The starting design is a 63-residue minibinder that lies against MazG mainly through its second and third helices.

MazG target: MNQINEPAKTFDYIEEAHVTASDKYYGDRVPLAYFRETIAEAVEALNKLDAIKKTMFYGRDAGVPAPEANAATLAKLPEWISDHPDRDAAAVNVIHAIIGKATEAGELLEALSAAAEGEAFDAVNALEEVGDGFWYDALLLRAIGSNFGEAQSVNIAKLRRRFPNAFTEFDANNRDLFEERKILEQGA

Starting design: RRRSRRSRFTPENLRLFEEARAAARRVFGPYGEAFADYVEDAAADLSPAQTQRLFLLIIEILR

In silico complex, binder last:
Amino acid sequence: MNQINEPAKTFDYIEEAHVTASDKYYGDRVPLAYFRETIAEAVEALNKLDAIKKTMFYGRDAGVPAPEANAATLAKLPEWISDHPDRDAAAVNVIHAIIGKATEAGELLEALSAAAEGEAFDAVNALEEVGDGFWYDALLLRAIGSNFGEAQSVNIAKLRRRFPNAFTEFDANNRDLFEERKILEQGA
Amino acid sequence: RRRSRRSRFTPENLRLFEEARAAARRVFGPYGEAFADYVEDAAADLSPAQTQRLFLLIIEILR
Repeated sequence: MNQINEPAKTFDYIEEAHVTASDKYYGDRVPLAYFRETIAEAVEALNKLDAIKKTMFYGRDAGVPAPEANAATLAKLPEWISDHPDRDAAAVNVIHAIIGKATEAGELLEALSAAAEGEAFDAVNALEEVGDGFWYDALLLRAIGSNFGEAQSVNIAKLRRRFPNAFTEFDANNRDLFEERKILEQGA
Repeated sequence: RRRSRRSRFTPENLRLFEEARAAARRVFGPYGEAFADYVEDAAADLSPAQTQRLFLLIIEILR
């Protein structure tokens, strides 16, 4: 089969995932002060996690209290996560990726908090933080023996099962555009 | 081409892939082949056991 100068219909995760995105926003139902206080508490907790990350994975003195003698520590956490000692390295990467993903979300929360204080939203910084989040997602996926394609496939399968009517409309619109292009190319 | 990638599946995983592909055609309509191609590409870097689990999960979700 030759798709004469027309690419075959391909899978586009961003567009597929967008099918179920809400177009509603009820910002008038959320007090600004409550939002600011809530974000400040979240960012404070995420900064503490960032200090743990720097200590645990980079060996830095980041203000984490030193362990007391005979107190429990996180030395065995990889063993508790893995089901076999030879998978402890992968478990370390799971711990790192989960904490890192959370702290990258904290960076985006700081940007949103600044916007709520009247600062301009920096889309270039948001793009950078999305990429940093992908780095931690990649670390996690590799550690569990998966990949982005698997994660995206499972996600879209679930969305299509849960929201079949939304996807019926999406598919019909894309079929119409594909058929329209085919007709125009045949007529040229 | 996609055919060469399928030759890397075990016989069981090839059967499961075809079942997942059929489910995708039923649920996604005309775009089920593109989704199945995407799933096949995702499986290229998975072990046989992980591939089997992926295909079984897709089949169950799309039931």

The binder's second helix presents Tyr31, Phe35 and Tyr38 to a surface that includes the target's Lys9, Phe11 and Ser153. Its third helix runs along the target from Gly145 to Lys158, and Phe28 in its first helix rests against the target's Arg160. Every structure and binding outcome here is computed, not measured.

## Step 1: positions 35 and 54

What does F35L+L54V do to the starting design? Predicted affinity is lower. The binder's Phe35 lies against the target's Phe11 and Ser153, and its Leu54 against the target's Glu150. Both replacements are smaller and may leave gaps, but the variant has no reliable placement to confirm this.

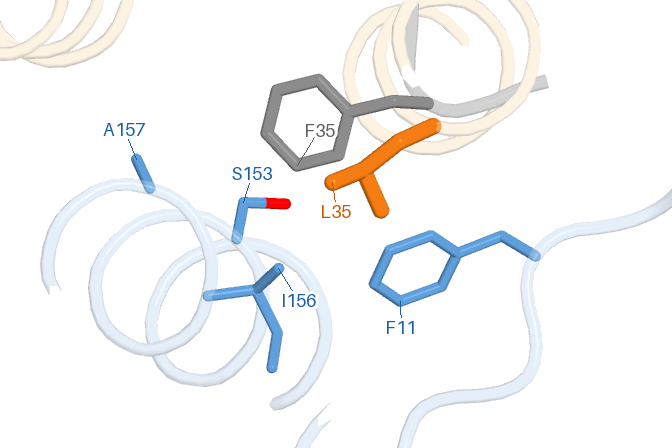
F35L overlaid on the earlier pose, with the old side chain gray, the new one orange, and target residues including Phe11 and Ser153 blue. Dashes in these pictures mark polar contacts in a single prediction; the text goes by what most predictions agree on, which may be fewer bonds.

## Step 2: positions 57 and 62

How does L57Q+L62Y compare? Predicted binding is essentially unchanged. Gln57 meets the target's Val154 as leucine did. Tyr62 stays against the target's Ala157, adds a hydrogen bond to its backbone and reaches Arg161. The binder's Ile61 also gains contact with that arginine, while its Ile58 loses the target's Ser153. Gains and losses may cancel, and the starting design remains the running best.

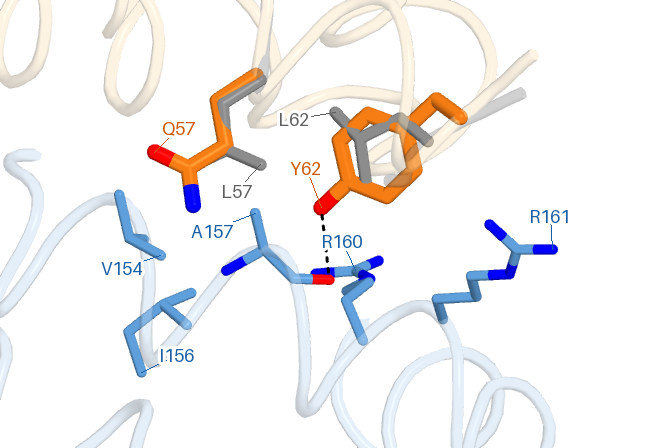
L57Q+L62Y near the target's Val154, Ala157 and Arg161.

## Step 3: positions 30 and 31

What follows from P30T+Y31K, early in the second helix? Predicted binding is reduced. Pro30 only grazes the target, but Tyr31 touches the target's Lys9, Asp171, Asn174 and Arg175, hydrogen-bonding to the backbones of Asp171 and Arg175. Slender lysine may be a poor substitute, though the variant's pose is uncertain and either change could be responsible.

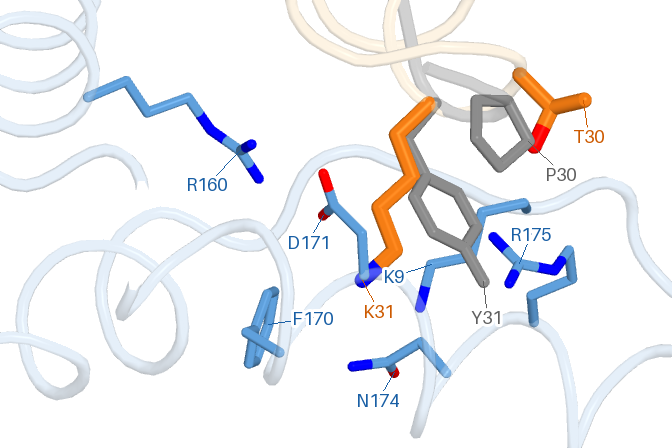
P30T+Y31K overlaid on the earlier pose, near the target's Lys9, Asp171, Asn174 and Arg175.

## Step 4: positions 28 and 39

And F28L+V39A? The predicted effect is negative, with no dependable pose. Phe28 rests against the target's Arg160, while Val39 just brushes its Ser153. Aromatic rings pair well with arginine, so losing the ring is a plausible cause, although it is not tested alone.

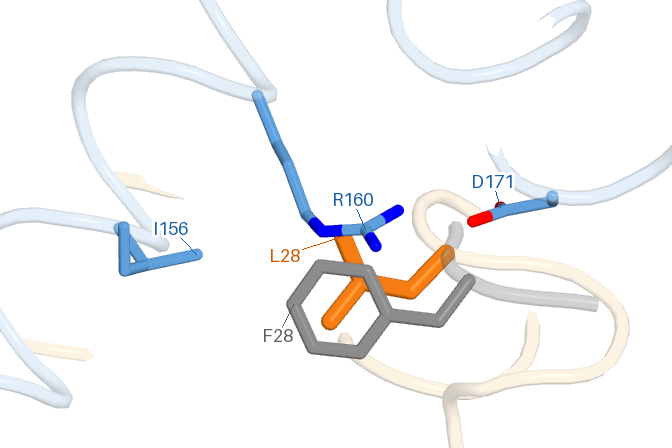
F28L beside the target's Ile156, Arg160 and Asp171.

## Step 5: positions 39 and 50

How does V39H+Q50L fare? Predicted affinity is lower, and the binder's placement becomes unclear. Gln50, in the third helix, hydrogen-bonds to the backbone of the target's Gly145, which a leucine side chain cannot do. Bulkier histidine at the marginal position 39 may also contribute.

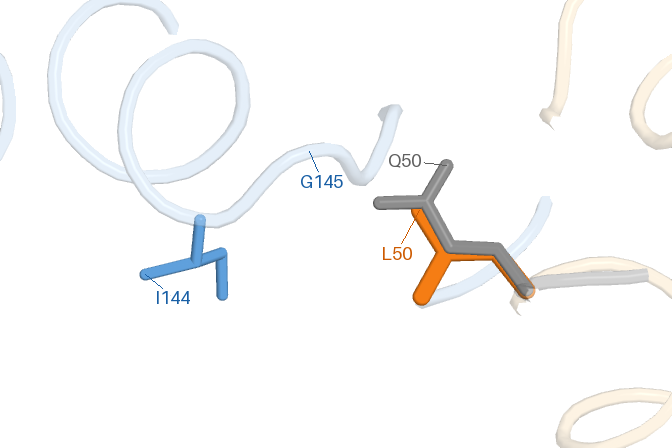
Q50L overlaid on the earlier pose, beside the target's Ile144 and Gly145.

## Step 6: position 63

What does R63E do at the binder's tail? It reduces predicted binding and leaves no trustworthy pose. Arg63 bonds to the target's Arg161 through its own backbone, which glutamate shares, so the contacts do not explain this result.

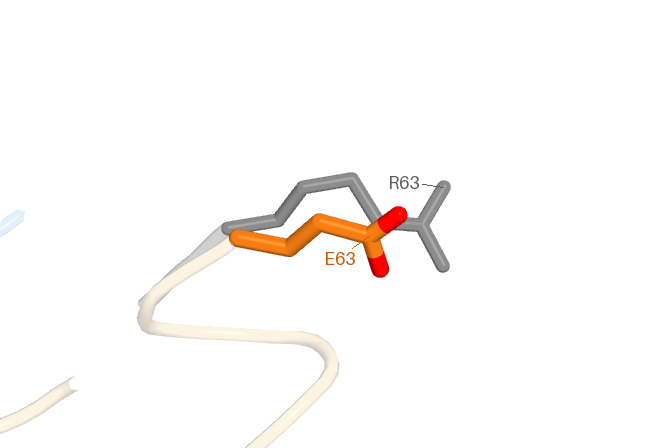
R63E overlaid on the earlier pose, with no target residue close enough to draw.

## Step 7: positions 30 and 35

What comes of P30N+F35L? Predicted affinity is again lower, without a settled pose. Pro30 scarcely reaches the target's Arg175, whereas Phe35 sits against its Phe11. This step shares F35L with step 1, which points toward the lost ring without isolating it.

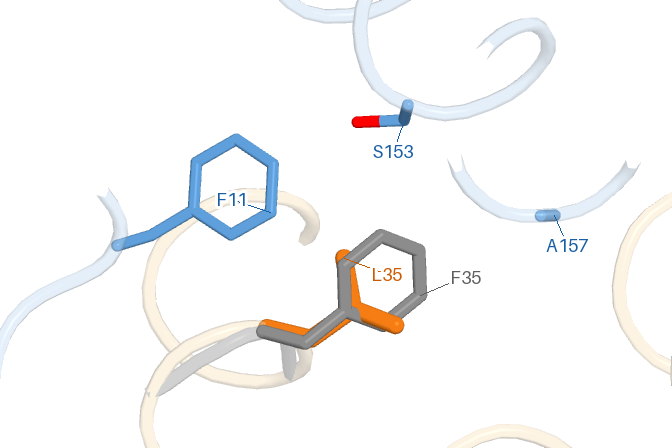
F35L overlaid on the earlier pose, near the target's Phe11, Ser153 and Ala157.

## Step 8: position 35

What about F35M alone? The predicted effect is negative, and this time position 35 is the only difference. No reliable pose emerges. Methionine is hydrophobic but flexible, so the target's surface at Phe11 and Ser153 appears to prefer a flat aromatic ring.

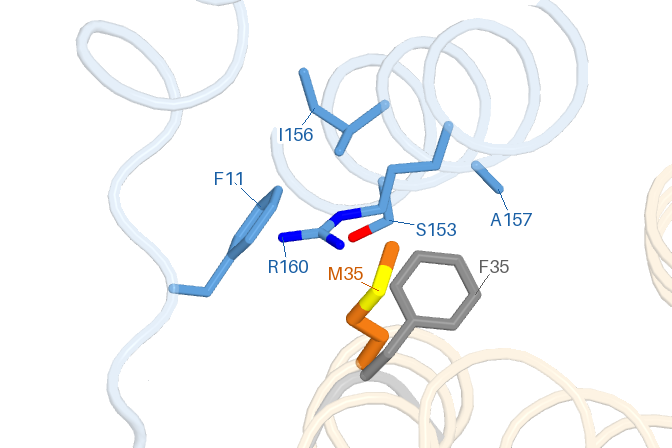
F35M among the target's Phe11, Ser153, Ile156 and Ala157.

## Step 9: position 50

Where does Q50M lead? Predicted binding is reduced, and the pose is uncertain. Methionine is close to glutamine in size but cannot donate a side-chain hydrogen bond to the backbone of the target's Gly145. Together with step 5, this suggests that position 50 needs a polar tip.

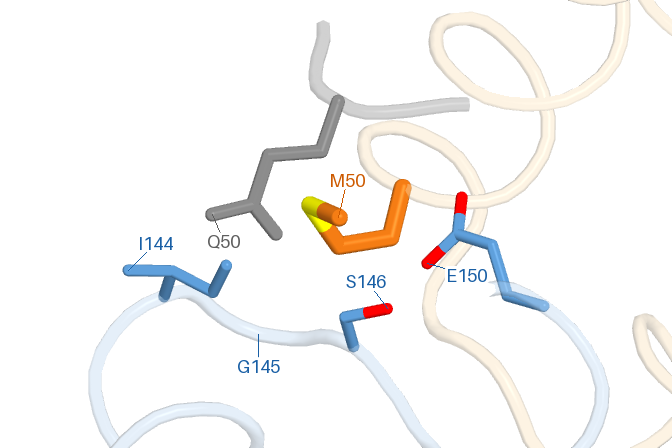
Q50M near the target's Ile144, Gly145 and Glu150.

## Step 10: position 38

What is the effect of Y38F? Predicted affinity is lower, with no convincing placement. Tyr38 lies against the target's Phe11 and Gly149 and hydrogen-bonds to its Gln152. Phenylalanine lacks only the hydroxyl, so that bond probably matters.

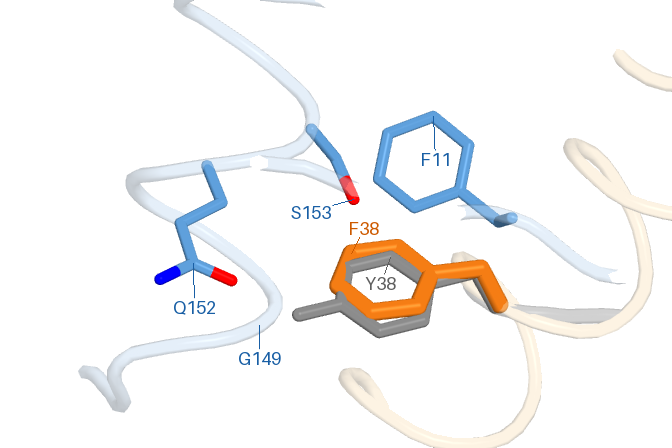
Y38F overlaid on the earlier pose, near the target's Phe11, Gly149 and Gln152.

## Step 11: positions 28 and 63

How does F28N+R63Y turn out? The predicted effect is negative, and no pose can be trusted. Small, polar asparagine would cover less of the target's Arg160 than Phe28 does. However, replacing Arg63 alone lowered predicted affinity in step 6, so either change could be the cause. The starting design is still the running best.

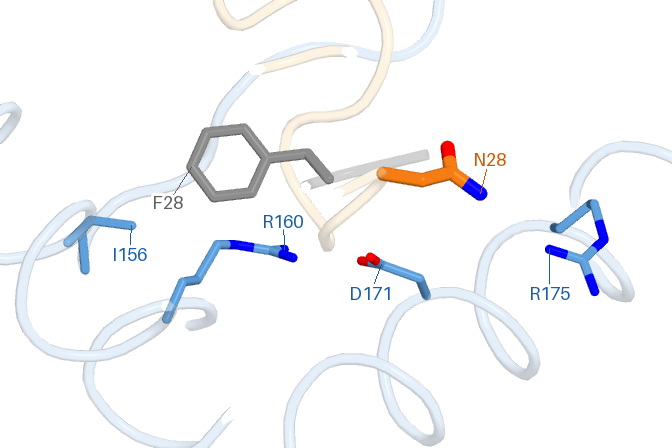
F28N overlaid on the earlier pose, near the target's Ile156 and Arg160.

## Step 12: positions 35 and 54

What happens with F35Y+L54F? Predicted binding is improved, and both changes enter the running best. Tyr35 keeps the ring against the target's Phe11 and Ser153 and adds a hydrogen bond to the Ser153 backbone. Phe54 extends beyond leucine's contact with the target's Glu150 to Ser153 and Val154. Elsewhere, the binder's Val27 and Phe28 reach the target's Arg160 and Ile156, respectively. Fuller coverage of this helix probably helps, but neither change can be credited alone.

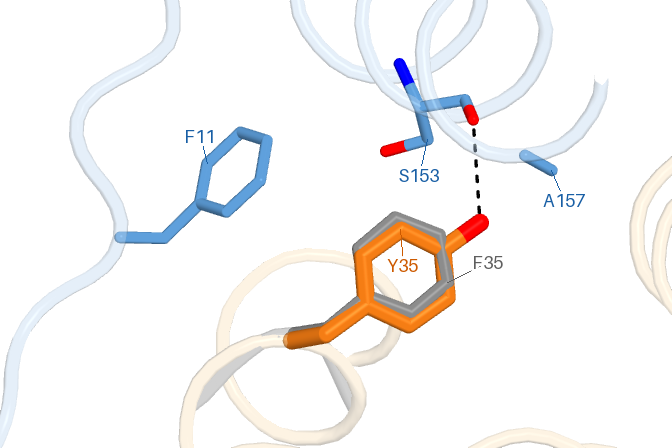
F35Y beside the target's Phe11, Ser153 and Ala157.

## Step 13: position 50

What does Q50R do to this running best? Predicted affinity is higher, and the change is kept. Where glutamine bonded to the backbone of the target's Gly145, arginine bonds to that of Ile144 and forms a salt bridge with Glu150. A long donor with a positive charge seems to suit this spot, consistent with the nonpolar residues of steps 5 and 9.

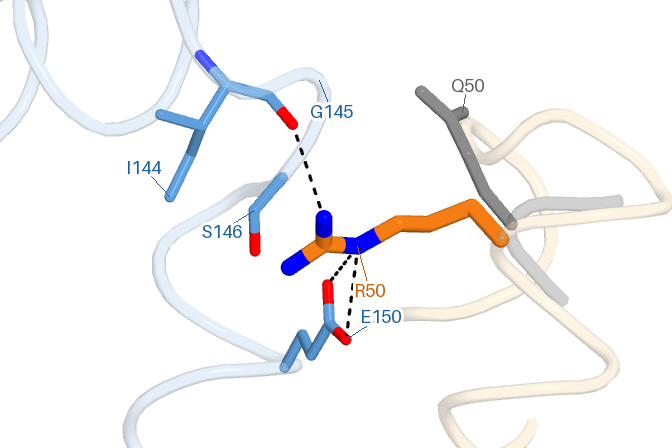
Q50R near the target's Ile144, Gly145 and Glu150.

## Step 14: positions 38 and 42

How does the design respond to Y38L+A42L? Predicted binding is greatly reduced, no reliable pose remains, and neither change is kept. Leu38 lacks both the ring that meets the target's Phe11 and the hydroxyl for its Gln152. Ala42 sits against the target's Gly149 and bonds through its own backbone to the target's Asn147, so a bulkier leucine may obstruct that close approach.

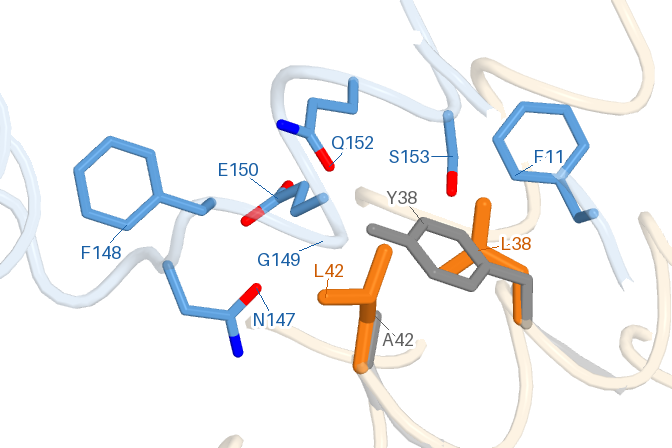
Y38L+A42L overlaid on the earlier pose, near the target's Phe11, Asn147, Gly149 and Gln152.

## Step 15: positions 31 and 34

What does Y31R+A34P bring? The predicted effect is positive, and both changes are kept. In the preceding running best, Tyr31 touches the target's Lys9 and Phe170 and hydrogen-bonds to Asn174. Arg31 instead forms a salt bridge with the target's Glu16 and lies against Asp171 and Asn174, though close to the like-charged Arg160. Pro34 retains alanine's contact with the target's Thr10 but loses Phe11. The binder's Tyr35 gains the target's Ile156, while its Val27 leaves Arg160.

The salt bridge may help, but it is not isolated from the proline. Given lysine's result in step 3, on a different background, positive charge alone may not suffice.

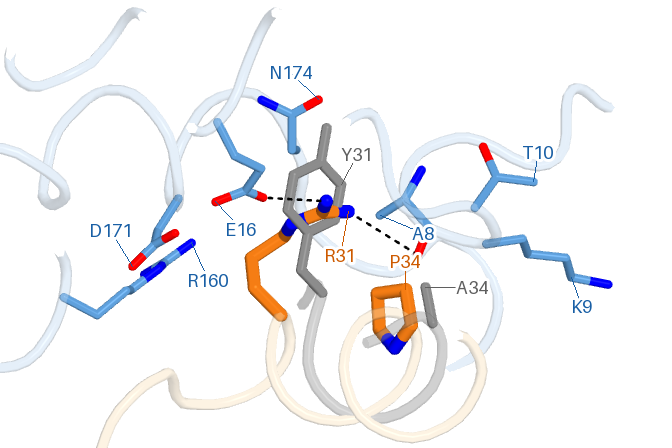
Y31R+A34P near the target's Thr10, Glu16, Arg160, Asp171 and Asn174.

## What the predictions favor

The best design carries Y31R+A34P+F35Y+Q50R+L54F. Its predicted affinity is far higher than that of the start, and its interface is modelled with confidence.

Final design: RRRSRRSRFTPENLRLFEEARAAARRVFGPRGEPYADYVEDAAADLSPARTQRFFLLIIEILR

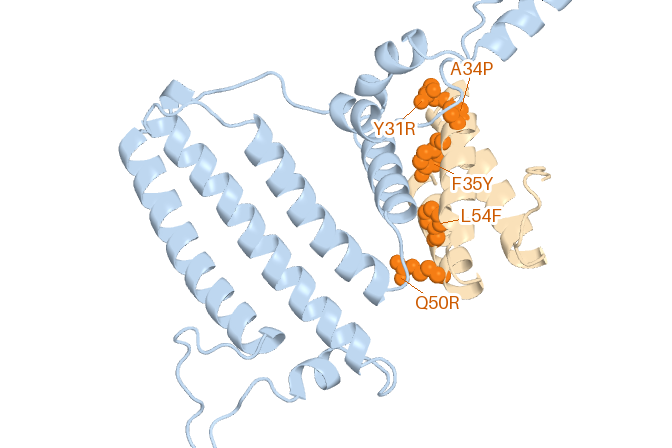
The final complex, with the target pale blue, the binder pale orange and the changed side chains as orange spheres.

The predictions favor an aromatic center: tyrosines at binder positions 35 and 38, with rings against the target's Phe11 and hydroxyls available to Ser153 and Gln152. They also favor arginine at binder position 50, reaching the target's Glu150 and nearby backbone. The evidence from single changes supports a ring at 35, the hydroxyl at 38 and arginine at 50. Paired changes more tentatively support the hydroxyl at 35, phenylalanines at 28 and 54, a small residue at 42, and Arg31 with Pro34. Binder positions 57 and 62 appear more tolerant.

The predictions argue against nonaromatic residues at 35, losing the hydroxyl at 38, nonpolar side chains at 50, and replacing Arg63, although the reason for that last preference remains unclear.